Designing a nanobody against a DUF4286 family protein

The target is a DUF4286 family protein from a Chloroflexota bacterium.

Target sequence: MADYILLIQMDIPTELENDFNRLYESEHIPNLLQVDGVHSCTRYRLESSSDDGMARYAAIYEVDAPGIHQTDKWQRQADIECDWMTKIRPNTYNRTFTSFRKI

Starting nanobody, numbered sequentially along the chain: EVQLVESGGGLVQAGGSLGLSCSASGLDLSISSNGWYRQAPGKQREFVARIFTVGITLYADTVKGRFTISRDNAKNTVYLQMNSLKPEDTAVYYCSSNNGSDEDYWGQGTLVTVSS

Folding the sequences together gives this model.
């Protein structure tokens, strides 16, 4: 049962957007869904914001704990050598990690 | 162990130029994206420039046309050339590197003071 969401936001250069979106779905999300306590991930592109500094991409994970992205298991899955890891992750910027508890 | 060491800071007159460098050990800058940030007293750290793994560059609007970021892969070093300096550019400048880890690496900073 997921009592939290983990909102991860980031930017990527326009030149890498197509690969970013494809590899997030085909490699990164499947790897992270193997972590116990990670139940789902849905991705969104920024439509509007009152904050000019808001990142243009969001991933919302439904999770069992607010610090799950800081666990060894999450980090091992996130660090699996693949095209996401080598081509995309070094080029992400404006990254934030935010947890919300279900009320 | 990863280390980023900034150098080249100092005192410069308005309108002058200054070159900063950031040397890396324990990580390969050629497969990282690298950035410069700055923090003036009493202000939040702000973005200045970034160079991506494929050589694309991004600049804050406040420095476009005056600052140039570059990287020398053979020396594992990233540079920030600052021209037409203004007193408003006075800050501690920090080098950052993203090698794909969840957290970026940061240097200790180098002070740039621009006098009028």
């Amino acid at each position: 049962m997921a009592d939290y969401i983990l909102l991860i936001q980031m930017d990527i250069p326009t030149e890498l957007e197509n690969d970013f979106n494809r590899l997030y779905e085909s490699e990164h999300i499947p790897n992270l869904l193997q972590v116990d306590g990670v139940h789902s991930c849905t991705r969104y592109r920024l439509e509007s914001s009152s904050d000019d500094g808001m990142a243009r991409y969001a991933a919302i994970y439904e999770v069992d704990a607010p610090g799950i992205h800081q666990t060894d298991k999450w980090q091992r899955q996130a660090d699996i050598e693949c095209d996401w890891m080598t081509k995309i992750r070094p080029n992400t910027y404006n990254r934030t990690f935010t947890s919300f508890r279900k009320i | 162990e990863v280390q980023l060491v900034e150098s080249g800071g100092g005192l410069v007159q308005a309108g002058g130029s200054l070159g900063l460098s950031c040397s890396a050990s324990g990580l390969d800058l050629s497969i990282s994206s690298n950035g410069w940030y700055r923090q003036a007293p009493g202000k939040q750290r702000e973005f200045v420039a970034r160079i991506f793994t494929v050589g694309i560059t991004l600049y804050a609007d406040t420095v476009k046309g005056r600052f140039t970021i570059s990287r020398d892969n053979a020396k594992n070093t990233v540079y920030l050339q600052m021209n037409s300096l203004k007193p408003e550019d006075t800050a501690v400048y920090y080098c950052s590197s993203n090698n794909g880890s969840d957290e970026d690496y940061w240097g200790q900073g180098t002070l740039v003071t621009v006098s009028s």

All structures and outcomes here are computed, and none is measured.

The first step is Leu58Gln in the binder's CDR2, and predicted binding goes up. Leucine only packs against target Tyr93, whereas glutamine keeps that packing and adds a hydrogen bond. This suits tyrosine's polar hydroxyl and probably explains the gain, even though binder Ser101 loses a backbone hydrogen bond to target Arg95. The mutation is carried forward.

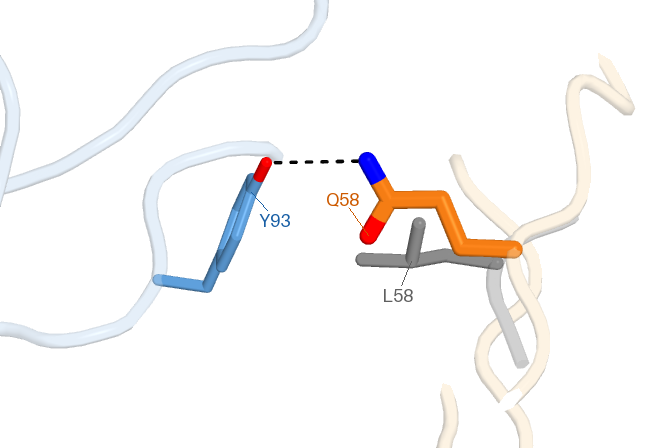
Leu58Gln beside target Tyr93, with the old side chain gray, the new one orange and the target blue. Only one of the repeated predictions is pictured each time, with dashes for its possible hydrogen bonds; the discussion ignores those that don't recur across predictions.

The next step combines Arg50Pro, Asn98Arg and Asp102Tyr. This variant is predicted to be a much weaker binder than the best design so far, and has no reliable pose. Beforehand, Arg50 in CDR2 packs on target Tyr93. In CDR3, Asn98 hydrogen-bonds to the backbone of target Arg89, Pro90 and Thr92, and Asp102 forms a salt bridge with Arg89. Any of these could be the costly one to disturb.

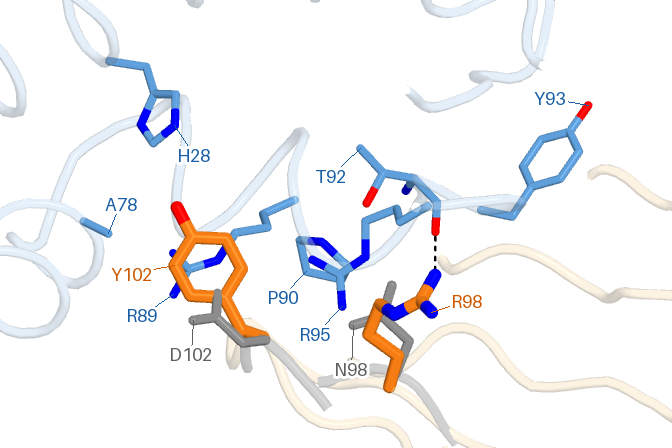
Asn98Arg and Asp102Tyr, with target residues including Arg89, Pro90, Thr92 and Arg95.

The binder bearing Asn98Phe, Asn99Asp, Ser101Tyr and Asp102Gly, all in CDR3, is predicted to outperform the best design so far. Phe98 trades asparagine's hydrogen bonds for packing on target Arg89, Pro90 and Arg95. Tyr101 rests on target Asp79 and Met85, where serine only grazed the two arginines. Asp99 remains peripheral, and Gly102 gives up the salt bridge. The new aromatic packing plausibly outweighs the lost polar contacts, though no single mutation can be credited. All four are kept.

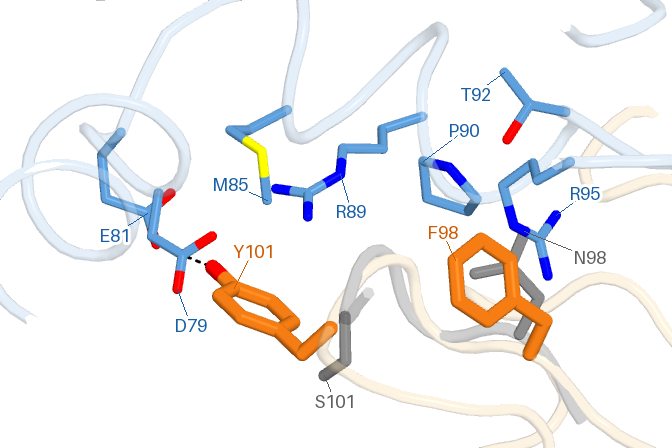
Asn98Phe and Ser101Tyr, with target residues including Asp79, Met85, Arg89, Pro90 and Arg95.

Checked by computation, Ile31Leu, Phe98Arg, Gly100Ser and Tyr101Lys together look like a large downgrade. Arg98 hydrogen-bonds to the backbone of target Thr92 but brings a positive charge close to target Arg95, whose salt bridge with binder Asp104 disappears. Ser100 loses glycine's backbone hydrogen bond to target Arg89. Lys101 gains such a bond but no longer packs on target Met85, while position 31 in CDR1 stays marginal. Charge repulsion is a likely contributor.

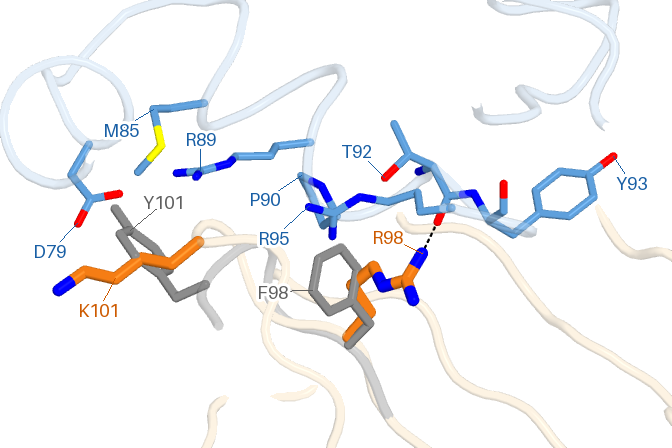
Phe98Arg and Tyr101Lys, with target residues including Asp79, Met85, Arg89, Thr92 and Arg95.

After Arg50Asn, Phe52Trp, Phe98Leu and Asp104Ser, the binder is expected to hold the target far more loosely than the best design so far does. No dependable pose emerges. The original Phe52 in CDR2 lies against target Pro13, Asn91 and Tyr93, where tryptophan may be too bulky. However, the step also replaces Arg50 and Phe98 and removes the acid that pairs with target Arg95, so the cause remains open.

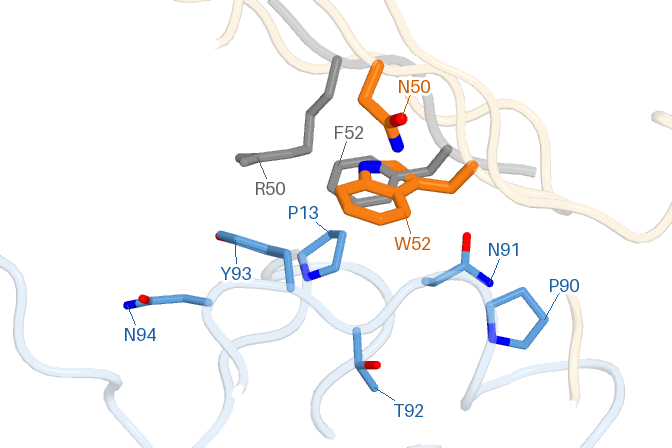
Phe52Trp and Arg50Asn, with target residues including Pro13, Asn91 and Tyr93.

In the modelled complex, the Asp99Asn variant binds about as favorably as the best design so far. Both side chains merely brush target Pro90, so the charge at this CDR3 position seems to matter little. Asp99 stays.

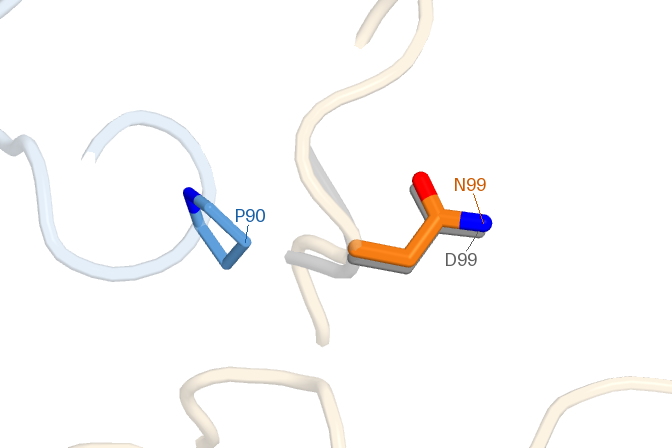
Asp99Asn near target Pro90.

With Val54Ile, Gly100Pro and Asp104Glu, predicted binding goes up. In CDR2, Ile54 reaches target Leu16, whereas valine had no lasting contact. Pro100 retains the backbone hydrogen bond to target Arg89 and adds packing on Met85 and Pro90, and its ring may also stiffen CDR3. Glu104 preserves the salt bridge to target Arg95. Elsewhere, binder Thr53 now packs on Pro90, and Tyr101 gains a backbone hydrogen bond to Arg89. The gain probably comes from adding nonpolar contact while sparing the polar bonds, and the three mutations go forward together.

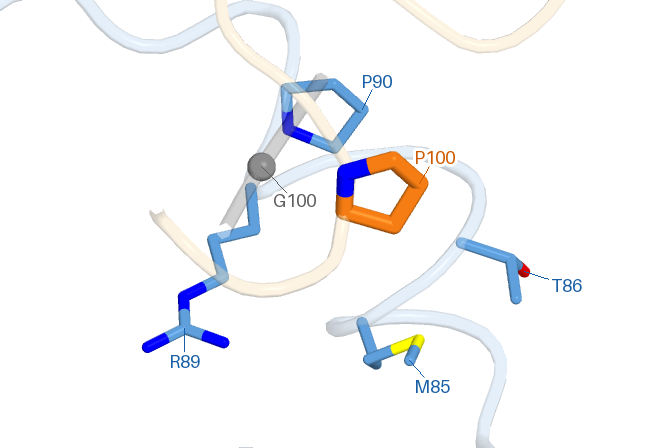
Gly100Pro with target Met85, Thr86, Arg89 and Pro90.

The Tyr101Leu variant is predicted to bind much like the best design so far. Leucine keeps the packing on target Asp79 and the backbone hydrogen bond to Arg89, but loses contact with Met85. An aromatic ring thus seems dispensable here, perhaps because binder Pro100 also covers Met85. Tyr101 is retained.

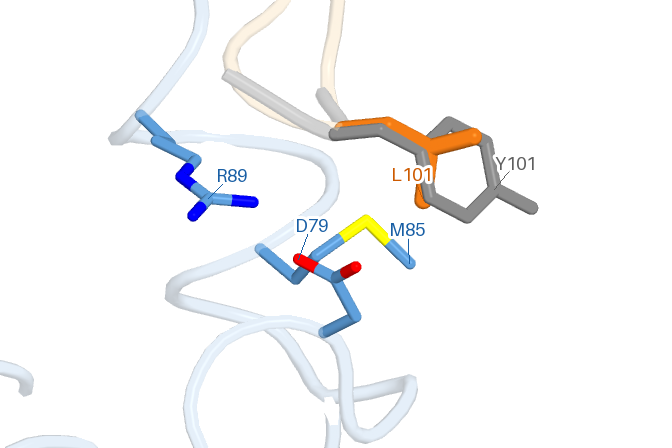
Tyr101Leu with target Asp79, Met85 and Arg89.

The binder bearing Phe52Asp, Gln58Leu and Asp99Met is predicted to fall far short of the best design so far. It adopts a different pose. Asp52 makes no stable contact, Leu58 leaves target Tyr93 for Glu81, and Met99 forms a backbone hydrogen bond to target Gln75. Leu58 was compatible with the original pose in the starting design, so suspicion falls more on Asp52, a small charged group replacing a well-packed ring.

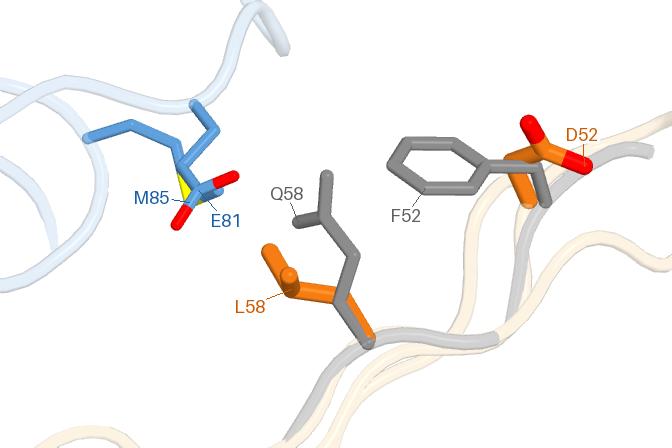
Gln58Leu and Phe52Asp with target Glu81 and Met85, the old binder laid onto the new pose.

In silico, Ser33Asn, Phe52Val and Ile54Gly look like a large downgrade. The pose shifts, and the hydrogen bond from CDR1 position 33 moves from the backbone of target Pro90 to that of Thr92. Val52 touches target Tyr93 but not Pro13 or Asn91. Gly54 exchanges packing on target Leu16 for a backbone hydrogen bond with Pro90, and binder Thr53 loses its hydrogen bonds and packing with Asn91. CDR3 gains backbone hydrogen bonds to target Arg95, but these apparently cannot make up for the loosened CDR2.

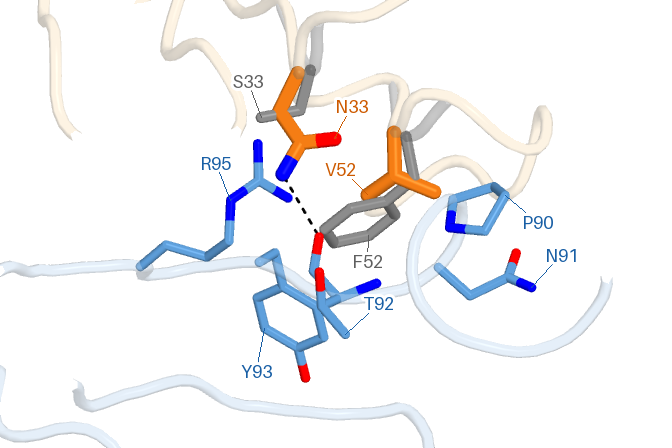
Phe52Val and Ser33Asn with target Pro90, Asn91, Thr92, Tyr93 and Arg95, the old binder laid onto the new pose.

After Arg50Val, Phe98Glu and Glu104Asp, the predicted hold on the target is much looser, and the pose is uncertain. Aspartate at 104 has already paired with target Arg95 in earlier designs. The likelier causes are therefore the loss of Arg50 from target Tyr93, or of the Phe98 ring from target Arg89, Pro90 and Arg95.

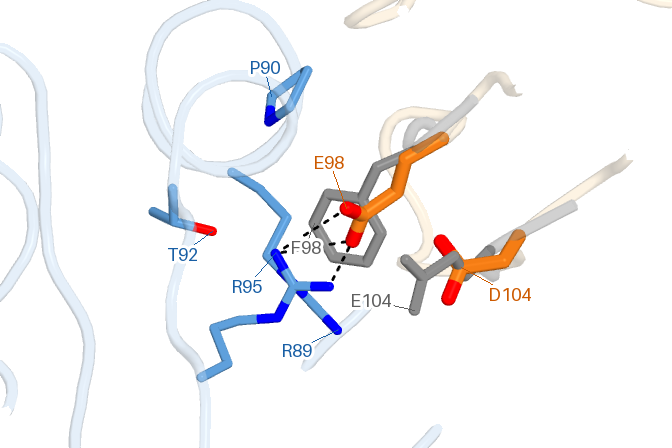
Phe98Glu and Glu104Asp with target Arg89, Pro90, Thr92 and Arg95.

In the models, the variant with Ser33Gly, Arg50His, Ile54Met and Gly102Phe binds far less favorably than the best design so far. It has no trustworthy pose to explain why. Glycine lacks the hydroxyl that Ser33 offers to the backbone of target Pro90, and the binder's contacts with target Tyr93 and Leu16 are altered as well. Phe102 adds bulk where glycine only skimmed target Arg89.

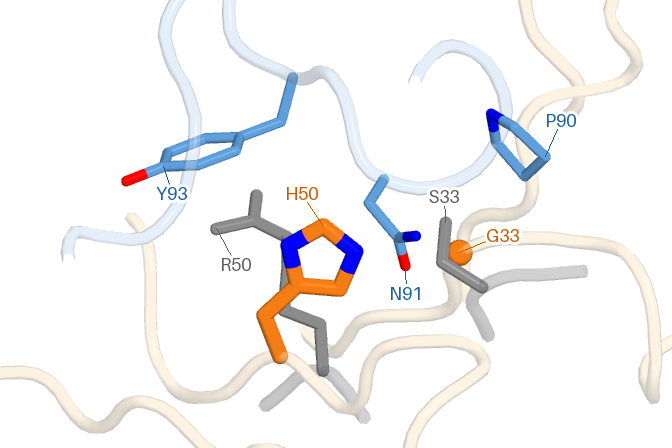
Ser33Gly and Arg50His with target Pro90, Asn91 and Tyr93.

With Phe98Arg alone, predicted binding drops sharply. Arginine still packs on target Pro90 and Arg95, but not Arg89, and adds a hydrogen bond to the backbone of Thr92. Its charge again sits close to Arg95. Binder Glu104 loses its salt bridge and Pro100 its packing on Pro90, although Gly102 gains a backbone hydrogen bond to Arg95. This step isolates the mutation and supports the inference that positive charge is unwelcome at 98, where neutral asparagine and phenylalanine both fit.

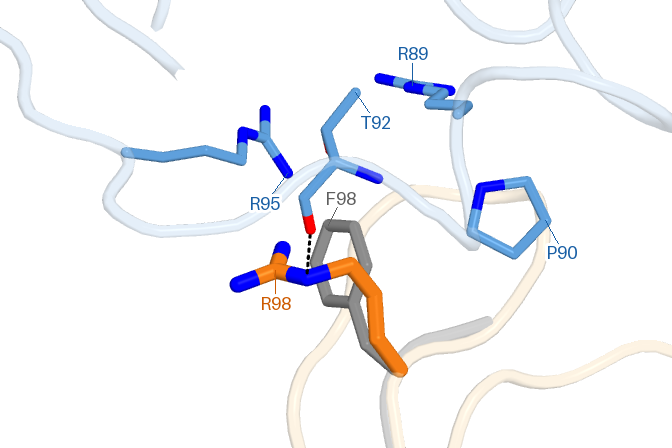
Phe98Arg with target Arg89, Pro90, Thr92 and Arg95.

The variant combining Ile31Gln, Arg50Phe, Gln58Asp and Pro100Glu is predicted to be a much weaker binder, with no credible pose. Ile31 hardly touches the target, but Arg50 and Gln58 both meet target Tyr93, and Pro100 covers target Met85 and Pro90. Glutamate seems a poor match for that nonpolar pair, though its share of the loss is unknown.

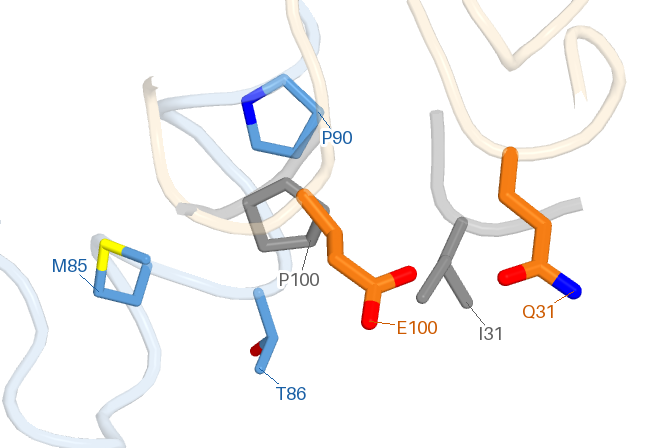
Pro100Glu and Ile31Gln with target Met85, Thr86 and Pro90.

The binder bearing Arg50Tyr, Ile56Lys and Gln58Tyr, all in CDR2, is predicted to perform far below the best design so far. Ile56 packs on target Glu15, so lysine might seem a natural charge partner, but no settled pose emerges to test that idea. Two new rings beside target Tyr93 may crowd it. As with every other replacement of Arg50, the pose is lost, although that residue never changes alone.

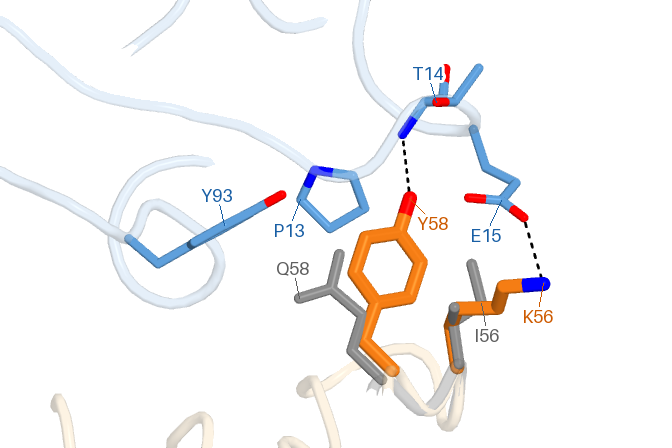
Gln58Tyr and Ile56Lys with target Pro13, Thr14, Glu15 and Tyr93.

By computation, Ile31Thr, Ser33Ala and Gly102Asp look like a downgrade. Thr31 remains marginal, while Ala33 cannot make serine's hydrogen bond to the backbone of target Pro90. Asp102 packs on target Arg89 without restoring the earlier salt bridge, and binder Tyr101 loses its backbone hydrogen bond to that arginine. The lost hydrogen bonds plausibly explain the decline.

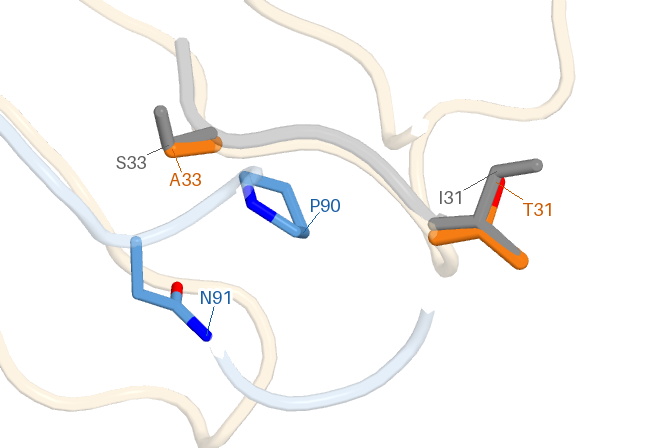
Ser33Ala and Ile31Thr with target Pro90 and Asn91.

The best design overall comes from the seventh step and carries Val54Ile, Leu58Gln, Asn98Phe, Asn99Asp, Gly100Pro, Ser101Tyr, Asp102Gly and Asp104Glu. It is predicted to bind far better than the starting nanobody, and its interface is modelled with confidence.

Final sequence: EVQLVESGGGLVQAGGSLGLSCSASGLDLSISSNGWYRQAPGKQREFVARIFTIGITQYADTVKGRFTISRDNAKNTVYLQMNSLKPEDTAVYYCSSFDPYGEEYWGQGTLVTVSS

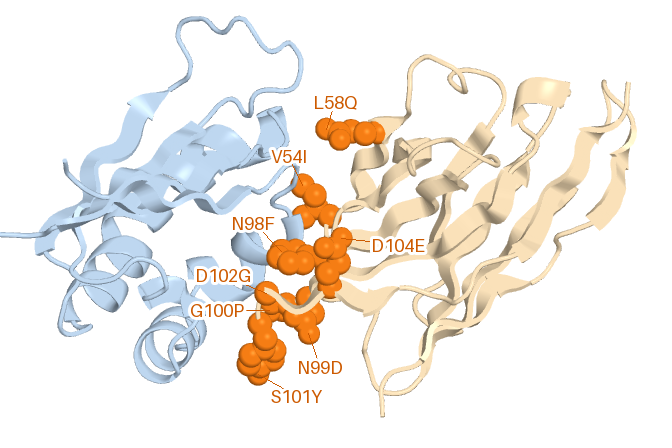
The whole final complex, with the target pale blue, the binder pale orange and the side chains that differ from the start as orange spheres.

The predictions favor a binder that covers the target from Arg89 to Arg95 and extends onto the neighboring helices. In CDR1 and CDR2, they favor a small hydroxyl at 33 for the backbone of target Pro90, Thr53 to hydrogen-bond with Asn91, and phenylalanine at 52 against Pro13, Asn91 and Tyr93. Target Tyr93 is also served by binder Arg50 and a hydrogen-bonding glutamine at 58, while isoleucines at 54 and 56 meet target Leu16 and Glu15.

In CDR3, they favor an uncharged aromatic at 98 over target Pro90, proline at 100 against Met85, tyrosine or leucine at 101 against Asp79, and an acid at 104 for Arg95. Position 99 accepts aspartate or asparagine. The clearest thing to avoid is arginine at 98, beside target Arg95. Replacing binder Arg50, Phe52 or Ser33 also looks risky, though that evidence comes only from combined mutations.